The target is the F subunit of a vacuolar H+-transporting two-sector ATPase from Pseudomonadota.

Target sequence: MQAVAFIGDELSATGFRLAGAAVFIVPPSEAGEALETARAESELVLIAAAHARTVSADLLDEALRSVRPLTVVVEDVLSRQPPPDLELEMRRALGVEIA

Starting antibody Fv, with heavy and light chains each numbered sequentially: VH: EVQLQQSGAELVKPGASVKLSCTASGFTSDDPYTHWVKQRPEQGLEWIGRIDLKLLTTKYDPKFQGKATITADTSSNTAYLQLSSLTSEDTAVYYCARGSAMEYWGQGTTLTVSS VL: DIVLTQSQKFMSTSVGDRVSVTCKASQNVSIWVAWYQQKPGQSPKALIYSATKRFSGVPDRFTGSGSGTDFTLTISNVQSEDLAEYFCQQNYADPQTFGGGTKLEIK

Predicted starting complex, target first:
């Protein structure tokens, strides 16, 4: 069981790998399988928007409505700070205490 | 050493079914995919589908739905391609390939469908 | 289905030359193109993935470039053993598809 998984391309994955996430560097055609695997193995799943667009509507809707694991679509990690609620959830999942 | 060993050549009659196999050895990665690819001289390379060896889920080119069935036996590291209701159009070389970007390829299995 | 077009079916070159094999996708496939080499009587051999990355053991005279719809495999310092057919392939969307191939002849 992993704390955090990221699904996307290699450029976006670099920052998440350095933060300790398990990374699924896959083409968008494989995003559905990657999402199913990541949801079975992780507490928080982050999926790049380009990859999320190729996942079937039923699978994505189920993932986004689930509280366990939590699934979040992320747009552009390299040029953005995560929103505060995503940052809190990532810290909790990675075992970093919030002072 | 990574190897994909495919089953031997097949000569079959129209209307029959055949099951081709692809056994992997030497793999140390967690890459979950085995693909099947058809090659005919005039049609080039055609992707039939893939199986995710972790989930045991399959995806097919719609042209092969109803024709092809991909299965696997993870205990023997073997993937299978079953082709049904064979016609002369099914005469081809069939390859298995392993990996998301098809890094490793088997040697191919020649299928001849002849009346 | 995404159609990959390799506009030249045949190319002829000489040892030591530089040759470029092109592949055009019918829609944007980002970087998700791979290149394969198939020598006569052999199975395909993987050369390039993600448009530009060489698989382990592939000589660095093989380089891939492009993104979106236009992709190129460049073979610099062509060797006699490079006699083969070259295929592009996309795995951006299912069904995955291959280009029609380009046969490279070495004179």
């Amino acid at each position: 069981m992993q704390a955090v998984a990221f699904i996307g391309d290699e450029l976006s994955a670099t920052g998440f790998r350095l933060a300790g996430a398990a990374v699924f560097i896959v083409p968008p055609s494989e995003a559905g399988e990657a999402l199913e695997t990541a949801r079975a193995e992780s507490e928080l799943v982050l999926i790049a928007a380009a990859h999320a667009r190729t996942v079937s509507a039923d699978l994505l809707d189920e993932a986004l409505r689930s509280v366990r694991p939590l699934t979040v679509v992320v747009e552009d990690v390299l040029s953005r700070q995560p929103p505060p609620d995503l940052e809190l959830e990532m810290r909790r999942a990675l075992g970093v205490e919030i002072a | 050493e990574v190897q994909l060993q495919q089953s031997g050549a097949e000569l079959v009659k129209p209307g029959a079914s055949v099951k081709l196999s692809c056994t992997a050895s030497g793999f140390t990665s967690d890459d979950p995919y085995t693909h099947w690819v058809k090659q005919r001289p005039e049609q080039g390379l055609e992707w039939i589908g893939r199986i995710d060896l972790k989930l045991l889920t399959t995806k097919y080119d719609p042209k092969f739905q109803g024709k092809a069935t991909i299965t696997a036996d993870t205990s023997s590291n073997t993937a299978y391609l079953q082709l049904s209701s064979l016609t002369s159009e099914d005469t081809a070389v069939y390859y298995c390939a392993r990996g998301s970007a098809m890094e490793y390829w088997g040697q191919g299995t020649t299928l001849t469908v002849s009346s | 289905d995404i159609v990959l077009t390799q506009s030249q079916k045949f190319m002829s070159t000489s040892v030591g030359d530089r040759v470029s094999v092109t592949c055009k996708a019918s829609q944007n496939v980002s970087i998700w193109v791979a290149w394969y080499q198939q020598k006569p009587g052999q199975s395909p051999k993987a050369l390039i993935y993600s448009a530009t990355k060489r698989f382990s053991g592939v000589p660095d005279r093989f380089t891939g470039s492009g993104s979106g719809t236009d992709f190129t495999l460049t073979i610099s310092n062509v060797q006699s053993e490079d006699l083969a057919e070259y295929f592009c392939q996309q795995n951006y969307a299912d069904p995955q598809t291959f280009g029609g191939g380009t046969k490279l002849e070495i004179k």

All structures and binding outcomes here are computed predictions, not measurements.

## Mutant 1

Problem: Heavy L55 rests against target E33 and E36, light K53 pairs with target E10, and light N91 meets target P27 and S29. What do heavy L55K, light K53G and light N91S do together?

Solution: The mutant is far inferior by the score and has no reliable pose, so the starting design remains the baseline. Glycine cannot keep the salt bridge, but the three effects cannot be separated.

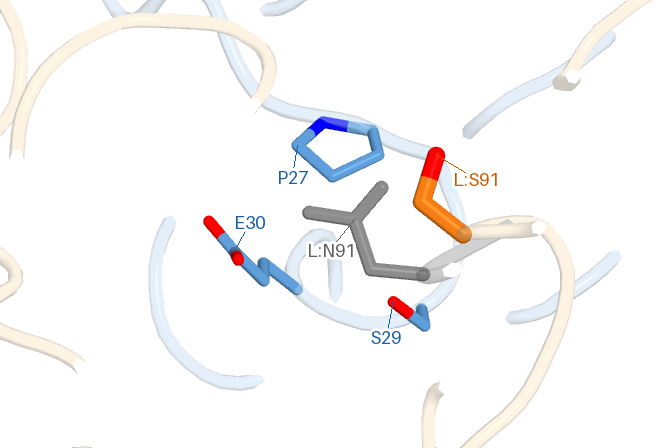
Light N91S beside target P27, S29 and E30, with the old side chain gray, the new one orange and the target blue. Dashes in these pictures mark polar contacts in a single prediction; the text counts only contacts that most of the models share.

## Mutant 2

Problem: Heavy Y33 lies against target E30 and E33, heavy D52 sits close to E33, and light D94 grazes target S29. How do heavy Y33W, heavy D52E and light D94Q fare?

Solution: They are predicted to be very harmful, and the placement is uncertain. A larger ring and a longer acid may crowd the target's glutamates.

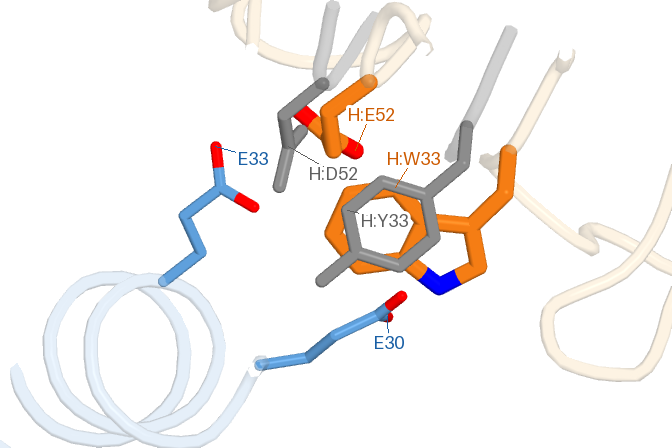
Heavy Y33W and D52E with target E30 and E33.

## Mutant 3

Problem: Heavy K54 forms a salt bridge with target E41, heavy S100 hydrogen-bonds to target E30, and light Y92 contacts target P28 and S29. What follows from heavy K54E, heavy S100F and light Y92M?

Solution: Affinity is expected to fall sharply. No dependable pose emerges, though reversing a charge and removing a hydroxyl beside acidic partners are plausible costs.

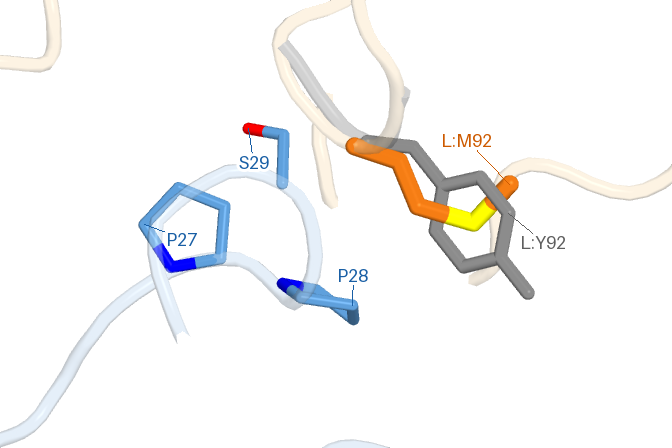
Light Y92M laid onto the baseline pose, with target P27, P28 and S29.

## Mutant 4

Problem: Heavy D52 and L55 both touch target E33, which heavy K59 only brushes. What happens with heavy D52I, L55F and K59P?

Solution: The mutant is inferior by the score, with no trustworthy pose. Isoleucine removes an acid from beside E33, but any benefit may be outweighed by proline distorting the backbone.

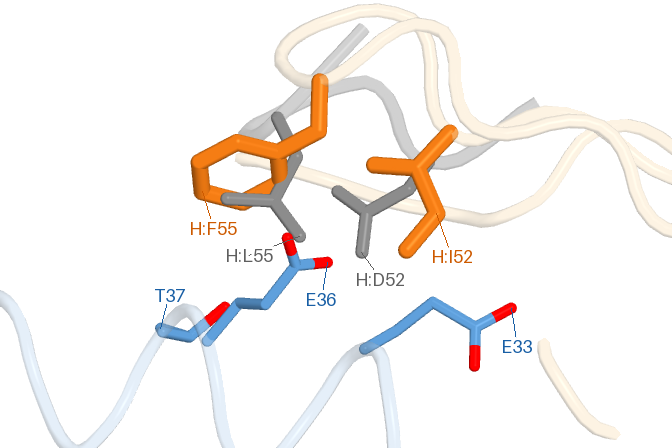
Heavy L55F and D52I with target E33, E36 and T37.

## Mutant 5

Problem: Light N91 leans on target P27 and hydrogen-bonds through its backbone to target S29, which light A93 skims. What do light N91H and A93D bring?

Solution: The pair is predicted to be helpful and becomes the baseline. Light H91 keeps the backbone bond but leaves P27, and D93 hardly meets S29. Heavy K54 loses target E41, while light W32 loses target D9 and P28. These contacts do not explain the gain.

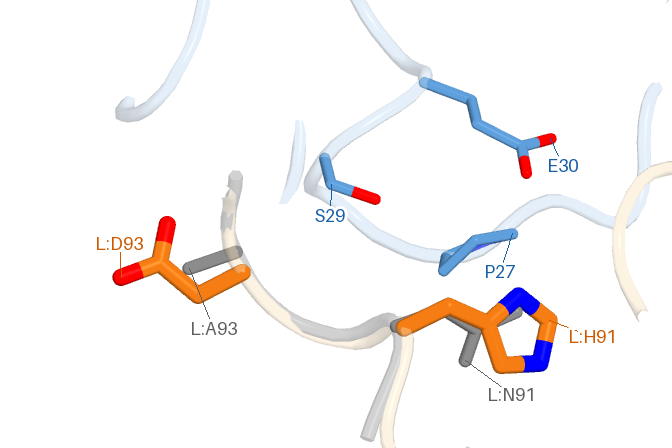
Light N91H and A93D with target P27, S29 and E30.

## Mutant 6

Problem: Heavy L55 covers target E33 and E36, both just within reach of heavy T57. How do heavy L55V and T57R compare with the baseline?

Solution: They are predicted to be harmless but no real help, and are not kept. Valine preserves both contacts, and arginine forms a salt bridge with E36. An exposed ion pair may barely repay the cost of shedding water.

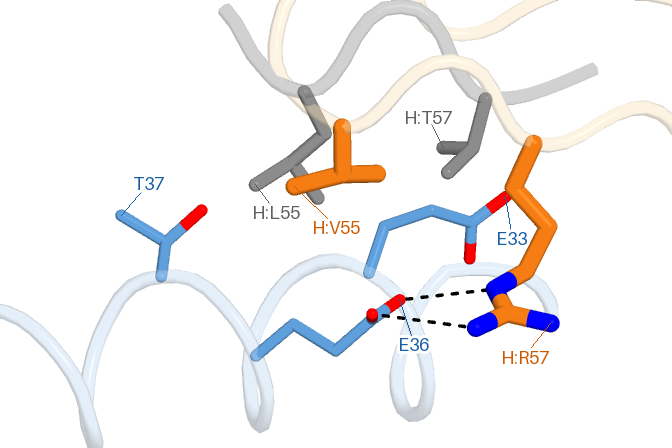
Heavy L55V and T57R with target E33, E36 and T37.

## Mutant 7

Problem: Light H91 and Y92 bond to target S29 through their backbones, Y92 also rests on target P28, and light D93 grazes S29. What comes of light H91Y, Y92F and D93A?

Solution: The substitutions are expected to reduce affinity. Both backbone bonds survive, F92 still meets P28, and Y91 adds packing on target P27, so the contacts leave the decline unexplained.

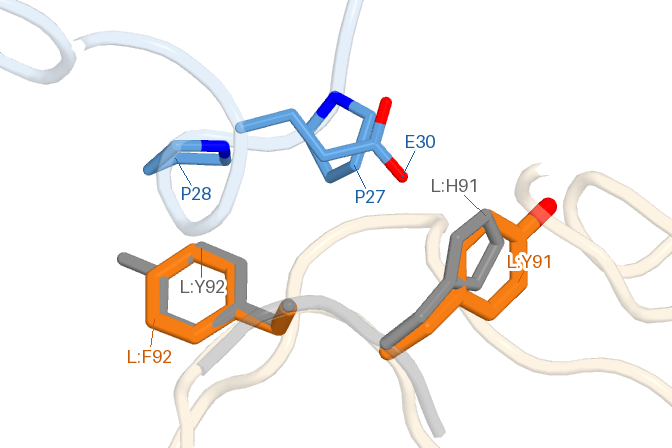
Light Y92F and H91Y with target P27, P28 and E30.

## Mutant 8

Problem: Heavy Y33 contacts target E30 and E33, heavy L55 contacts E33 and E36, and light K53 pairs with target E10. What is the effect of heavy Y33W, heavy L55M and light K53R?

Solution: By the score, this mutant is far inferior. Tryptophan adds a hydrogen bond to E30, but methionine loses E33 and arginine finds no steady partner. Keeping a positive charge does not guarantee keeping a salt bridge.

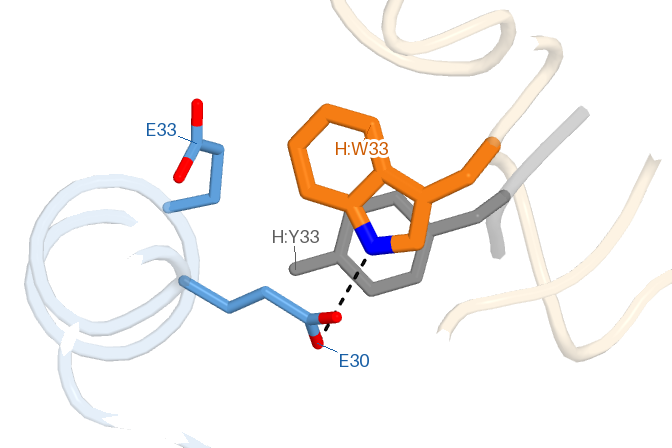
Heavy Y33W with target E30 and E33.

## Mutant 9

Problem: Heavy R50 pairs with target E33 and bonds to the target S29 backbone. Heavy L55 touches E33 and E36, and light H91 bonds to S29. How do heavy R50N, heavy L55N and light H91W perform?

Solution: A large loss of affinity is expected. Heavy N55 hydrogen-bonds to E36 and light W91 packs against target P27 and E30, but heavy N50 has no lasting contact, and light K53 loses target E10. Without arginine, the repulsion between heavy D52 and E33 probably goes uncompensated.

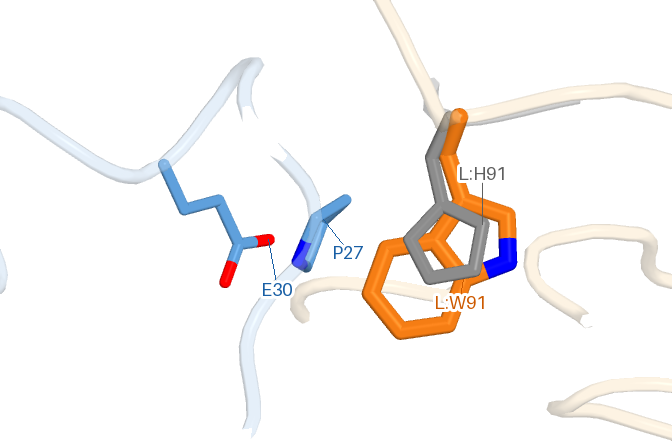
Light H91W with target P27 and E30.

## Mutant 10

Problem: Heavy Y33 sits on target E30 and E33, and light H91 bonds to target S29. What if heavy Y33F is combined with the reversion light H91N?

Solution: The combination is predicted to be harmful. The pose shifts, with light W32 trading target I25 for P28 and H51. Phenylalanine keeps its packing, while asparagine regains target P27 and adds a backbone bond to S29. Either the missing hydroxyl or the missing histidine could be responsible.

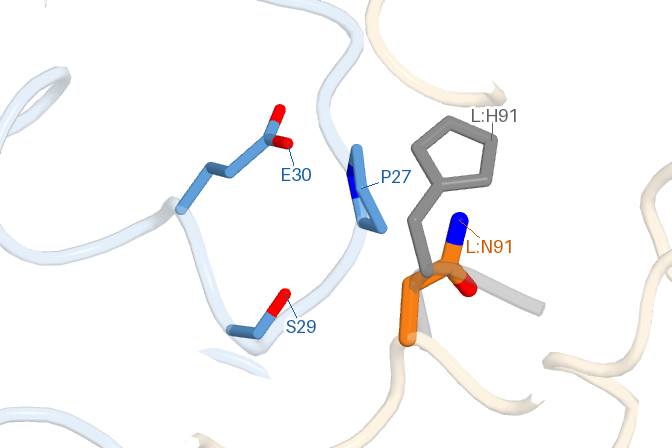
Light H91N with target P27, S29 and E30.

## Mutant 11

Problem: Heavy Y33, R50 and L55 all converge on target E33. What do heavy Y33F, R50T and L55Y do there?

Solution: The mutant is far inferior by the score and cannot be placed with confidence. Losing the arginine salt bridge is a likely cause, and it could mask whatever the other substitutions do.

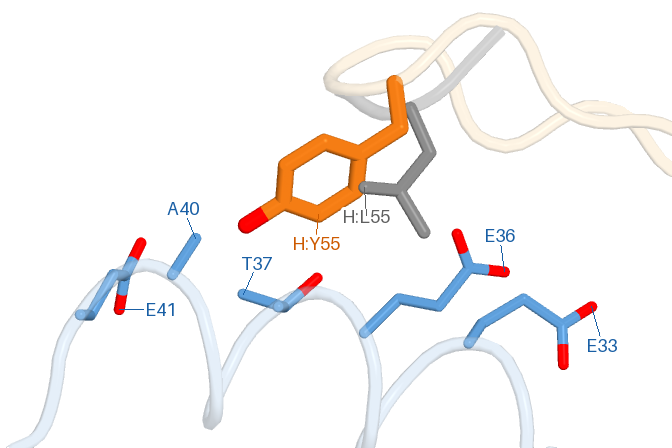
Heavy L55Y laid onto the baseline pose, with target E33, E36, T37, A40 and E41.

## Mutant 12

Problem: Light W32 spans target I25, V26 and P27, while heavy K59 and light D93 only brush target S29, and K59 also E33. What results from heavy K59Q, light W32V and light D93T?

Solution: They are predicted to be very harmful, leaving no reliable pose. Valine is probably too small to cover the hydrophobic stretch that tryptophan does.

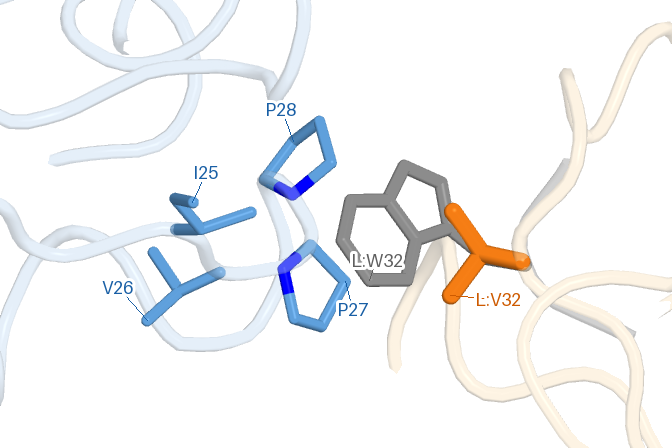
Light W32V laid onto the baseline pose, with target I25, V26, P27 and P28.

## Mutant 13

Problem: Heavy Y33 and D52 press against target E33, and light D94 grazes target S29. How do heavy Y33H, heavy D52G and light D94M fare?

Solution: They are expected to reduce affinity. Histidine hydrogen-bonds to E33, methionine packs against S29, and heavy K54 regains target E41. However, glycine scarcely reaches E33 and heavy L55 loses it, so looser packing may outweigh the gains.

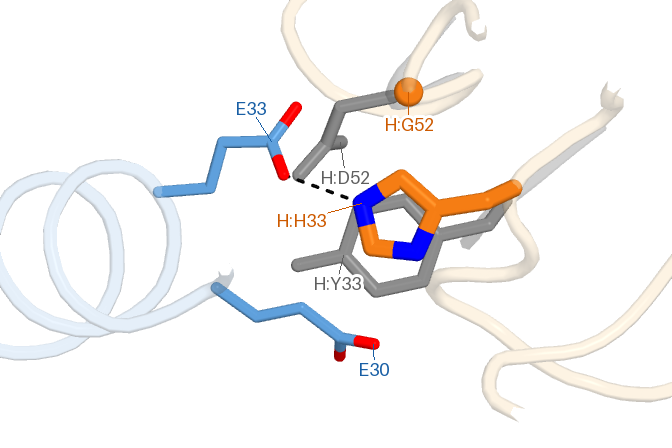
Heavy Y33H and D52G with target E30 and E33.

## Mutant 14

Problem: Heavy D30 has no steady target contact, heavy L55 rests on target E33 and E36, and light D94 grazes target S29. What do heavy D30T, heavy L55Y and light D94F do?

Solution: The mutant is superior by the score and becomes the baseline. Heavy Y55 keeps the packing and hydrogen-bonds to the side chain and backbone of target T37. Light F94 packs against S29, while heavy T30 stays out of contact. Heavy Y33 and T57 gain hydrogen bonds to E33, although heavy D52 lies close to that like charge and light K53 loses target E10.

The new bonds and the removal of two acids facing an acidic target may all contribute. Heavy L55Y also appears in mutant 11, so its surroundings seem to matter.

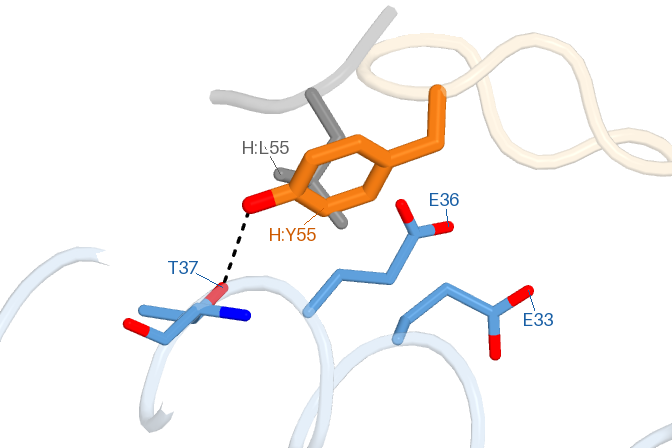
Heavy L55Y with target E33, E36 and T37.

## Mutant 15

Problem: Heavy Y33, Y55 and S100 hydrogen-bond to target E33, T37 and E30, respectively. What happens with heavy Y33N, Y55F and S100P?

Solution: Affinity is expected to drop steeply. All three lose those bonds, and F55 holds only target E36. Heavy R50 also loses its bond to target S29, and heavy T57 its bond to E33, suggesting that the polar contacts support one another.

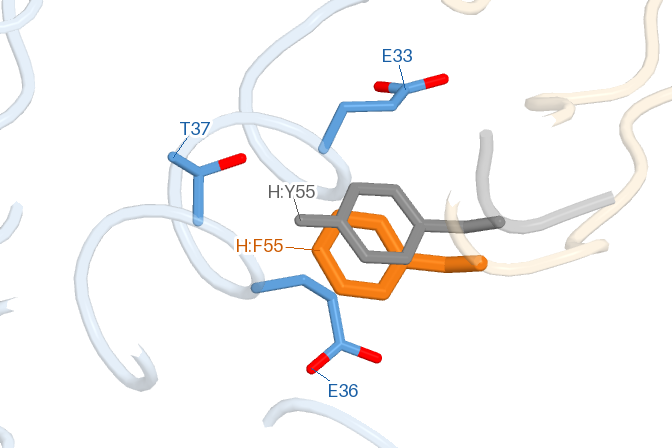
Heavy Y55F with target E33, E36 and T37.

## Mutant 16

Problem: Heavy Y55 bonds to target T37, light H91 now bonds to target E30 as well as S29, and light F94 rests on S29. What about heavy Y55F, light H91F and light F94V?

Solution: The set is predicted to be harmful. Both new phenylalanines pack against the target, but neither side chain can hydrogen-bond to T37 or E30, and valine barely reaches S29. Ring shape alone seems insufficient.

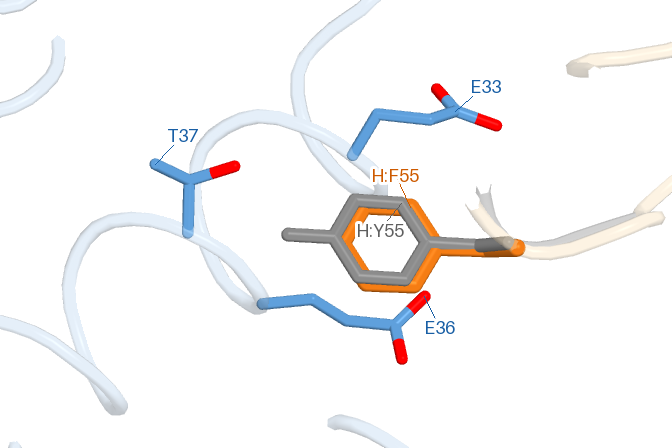
Heavy Y55F with target E33, E36 and T37.

## Mutant 17

Problem: Heavy Y33 and S100 bond to target E33 and E30, respectively, and light F94 covers target S29. How do heavy Y33R, heavy S100I and light F94L compare?

Solution: They are far inferior by the score. Heavy R33 and R50 both form salt bridges with E30, and leucine still meets S29. Yet isoleucine has no steady contact, heavy Y55 loses E33 and the target T37 backbone, and heavy T57 loses its E33 bond. Added charge apparently cannot replace that fit.

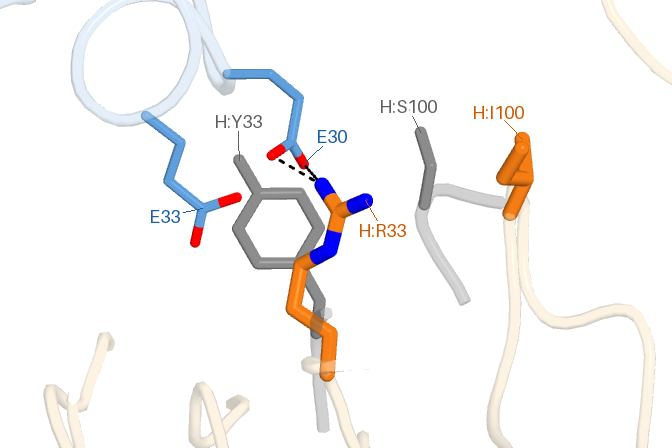
Heavy Y33R and S100I with target E30 and E33.

## Mutant 18

Problem: Heavy R50 holds target S29 and E33, heavy Y55 holds E33, E36 and T37, and light D93 skims target S29 and T54. What follows from heavy R50P, heavy Y55Q and light D93E?

Solution: They are predicted to be very harmful, and no dependable pose remains. Proline cannot supply arginine's charge or hydrogen bond, which probably accounts for much of the loss.

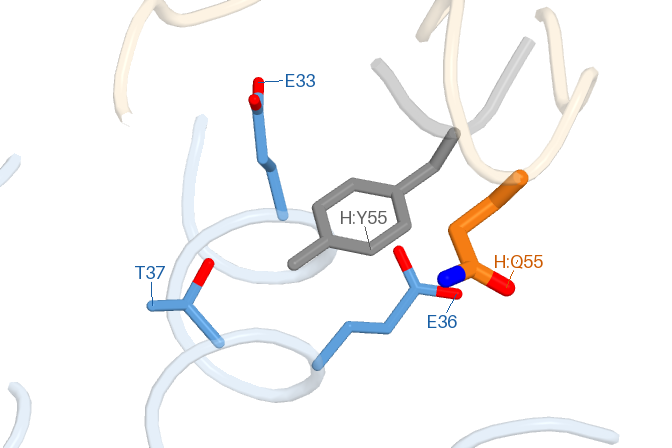
Heavy Y55Q with target E33, E36 and T37.

## What the predictions favor

The best design is mutant 14, carrying heavy D30T and L55Y with light N91H, A93D and D94F. It is far superior to the start by the score, and its predicted interface is moderately confident.

Final sequence: VH: EVQLQQSGAELVKPGASVKLSCTASGFTSTDPYTHWVKQRPEQGLEWIGRIDLKYLTTKYDPKFQGKATITADTSSNTAYLQLSSLTSEDTAVYYCARGSAMEYWGQGTTLTVSS VL: DIVLTQSQKFMSTSVGDRVSVTCKASQNVSIWVAWYQQKPGQSPKALIYSATKRFSGVPDRFTGSGSGTDFTLTISNVQSEDLAEYFCQQHYDFPQTFGGGTKLEIK

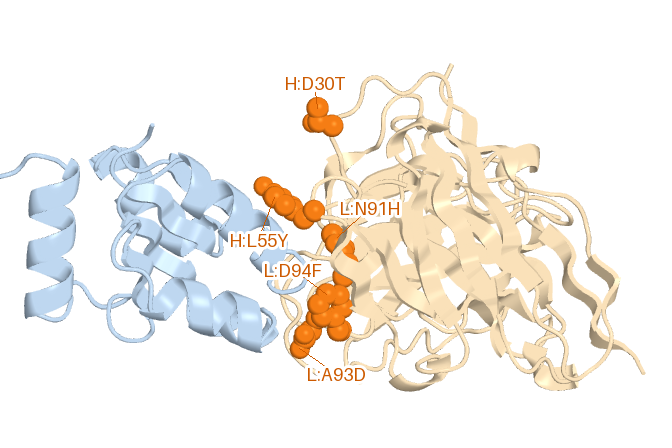
The final complex, with the target pale blue, the binder pale orange and side chains that differ from the start as orange spheres.

Every mutant combines substitutions, so preferences at single positions are inferences. Around target E30 and E33, the predictions favor arginine at heavy 50 and hydrogen-bond donors of suitable size: heavy Y33, T57 and S100, and light H91. At heavy 55 they favor tyrosine, whose ring covers target E33 and E36 while its hydroxyl reaches T37.

Along target I25 to S29, they favor aromatic side chains at light W32, Y92 and F94, with backbone bonds from light 91 and 92 to S29. The outlying salt bridges to target E10 and E41 appear dispensable.

They disfavor replacing heavy R50 or Y33, putting nonpolar residues at heavy 100, shrinking light W32, and trading a hydrogen-bonding ring for phenylalanine. An extra salt bridge is unlikely to help if it disturbs the existing fit.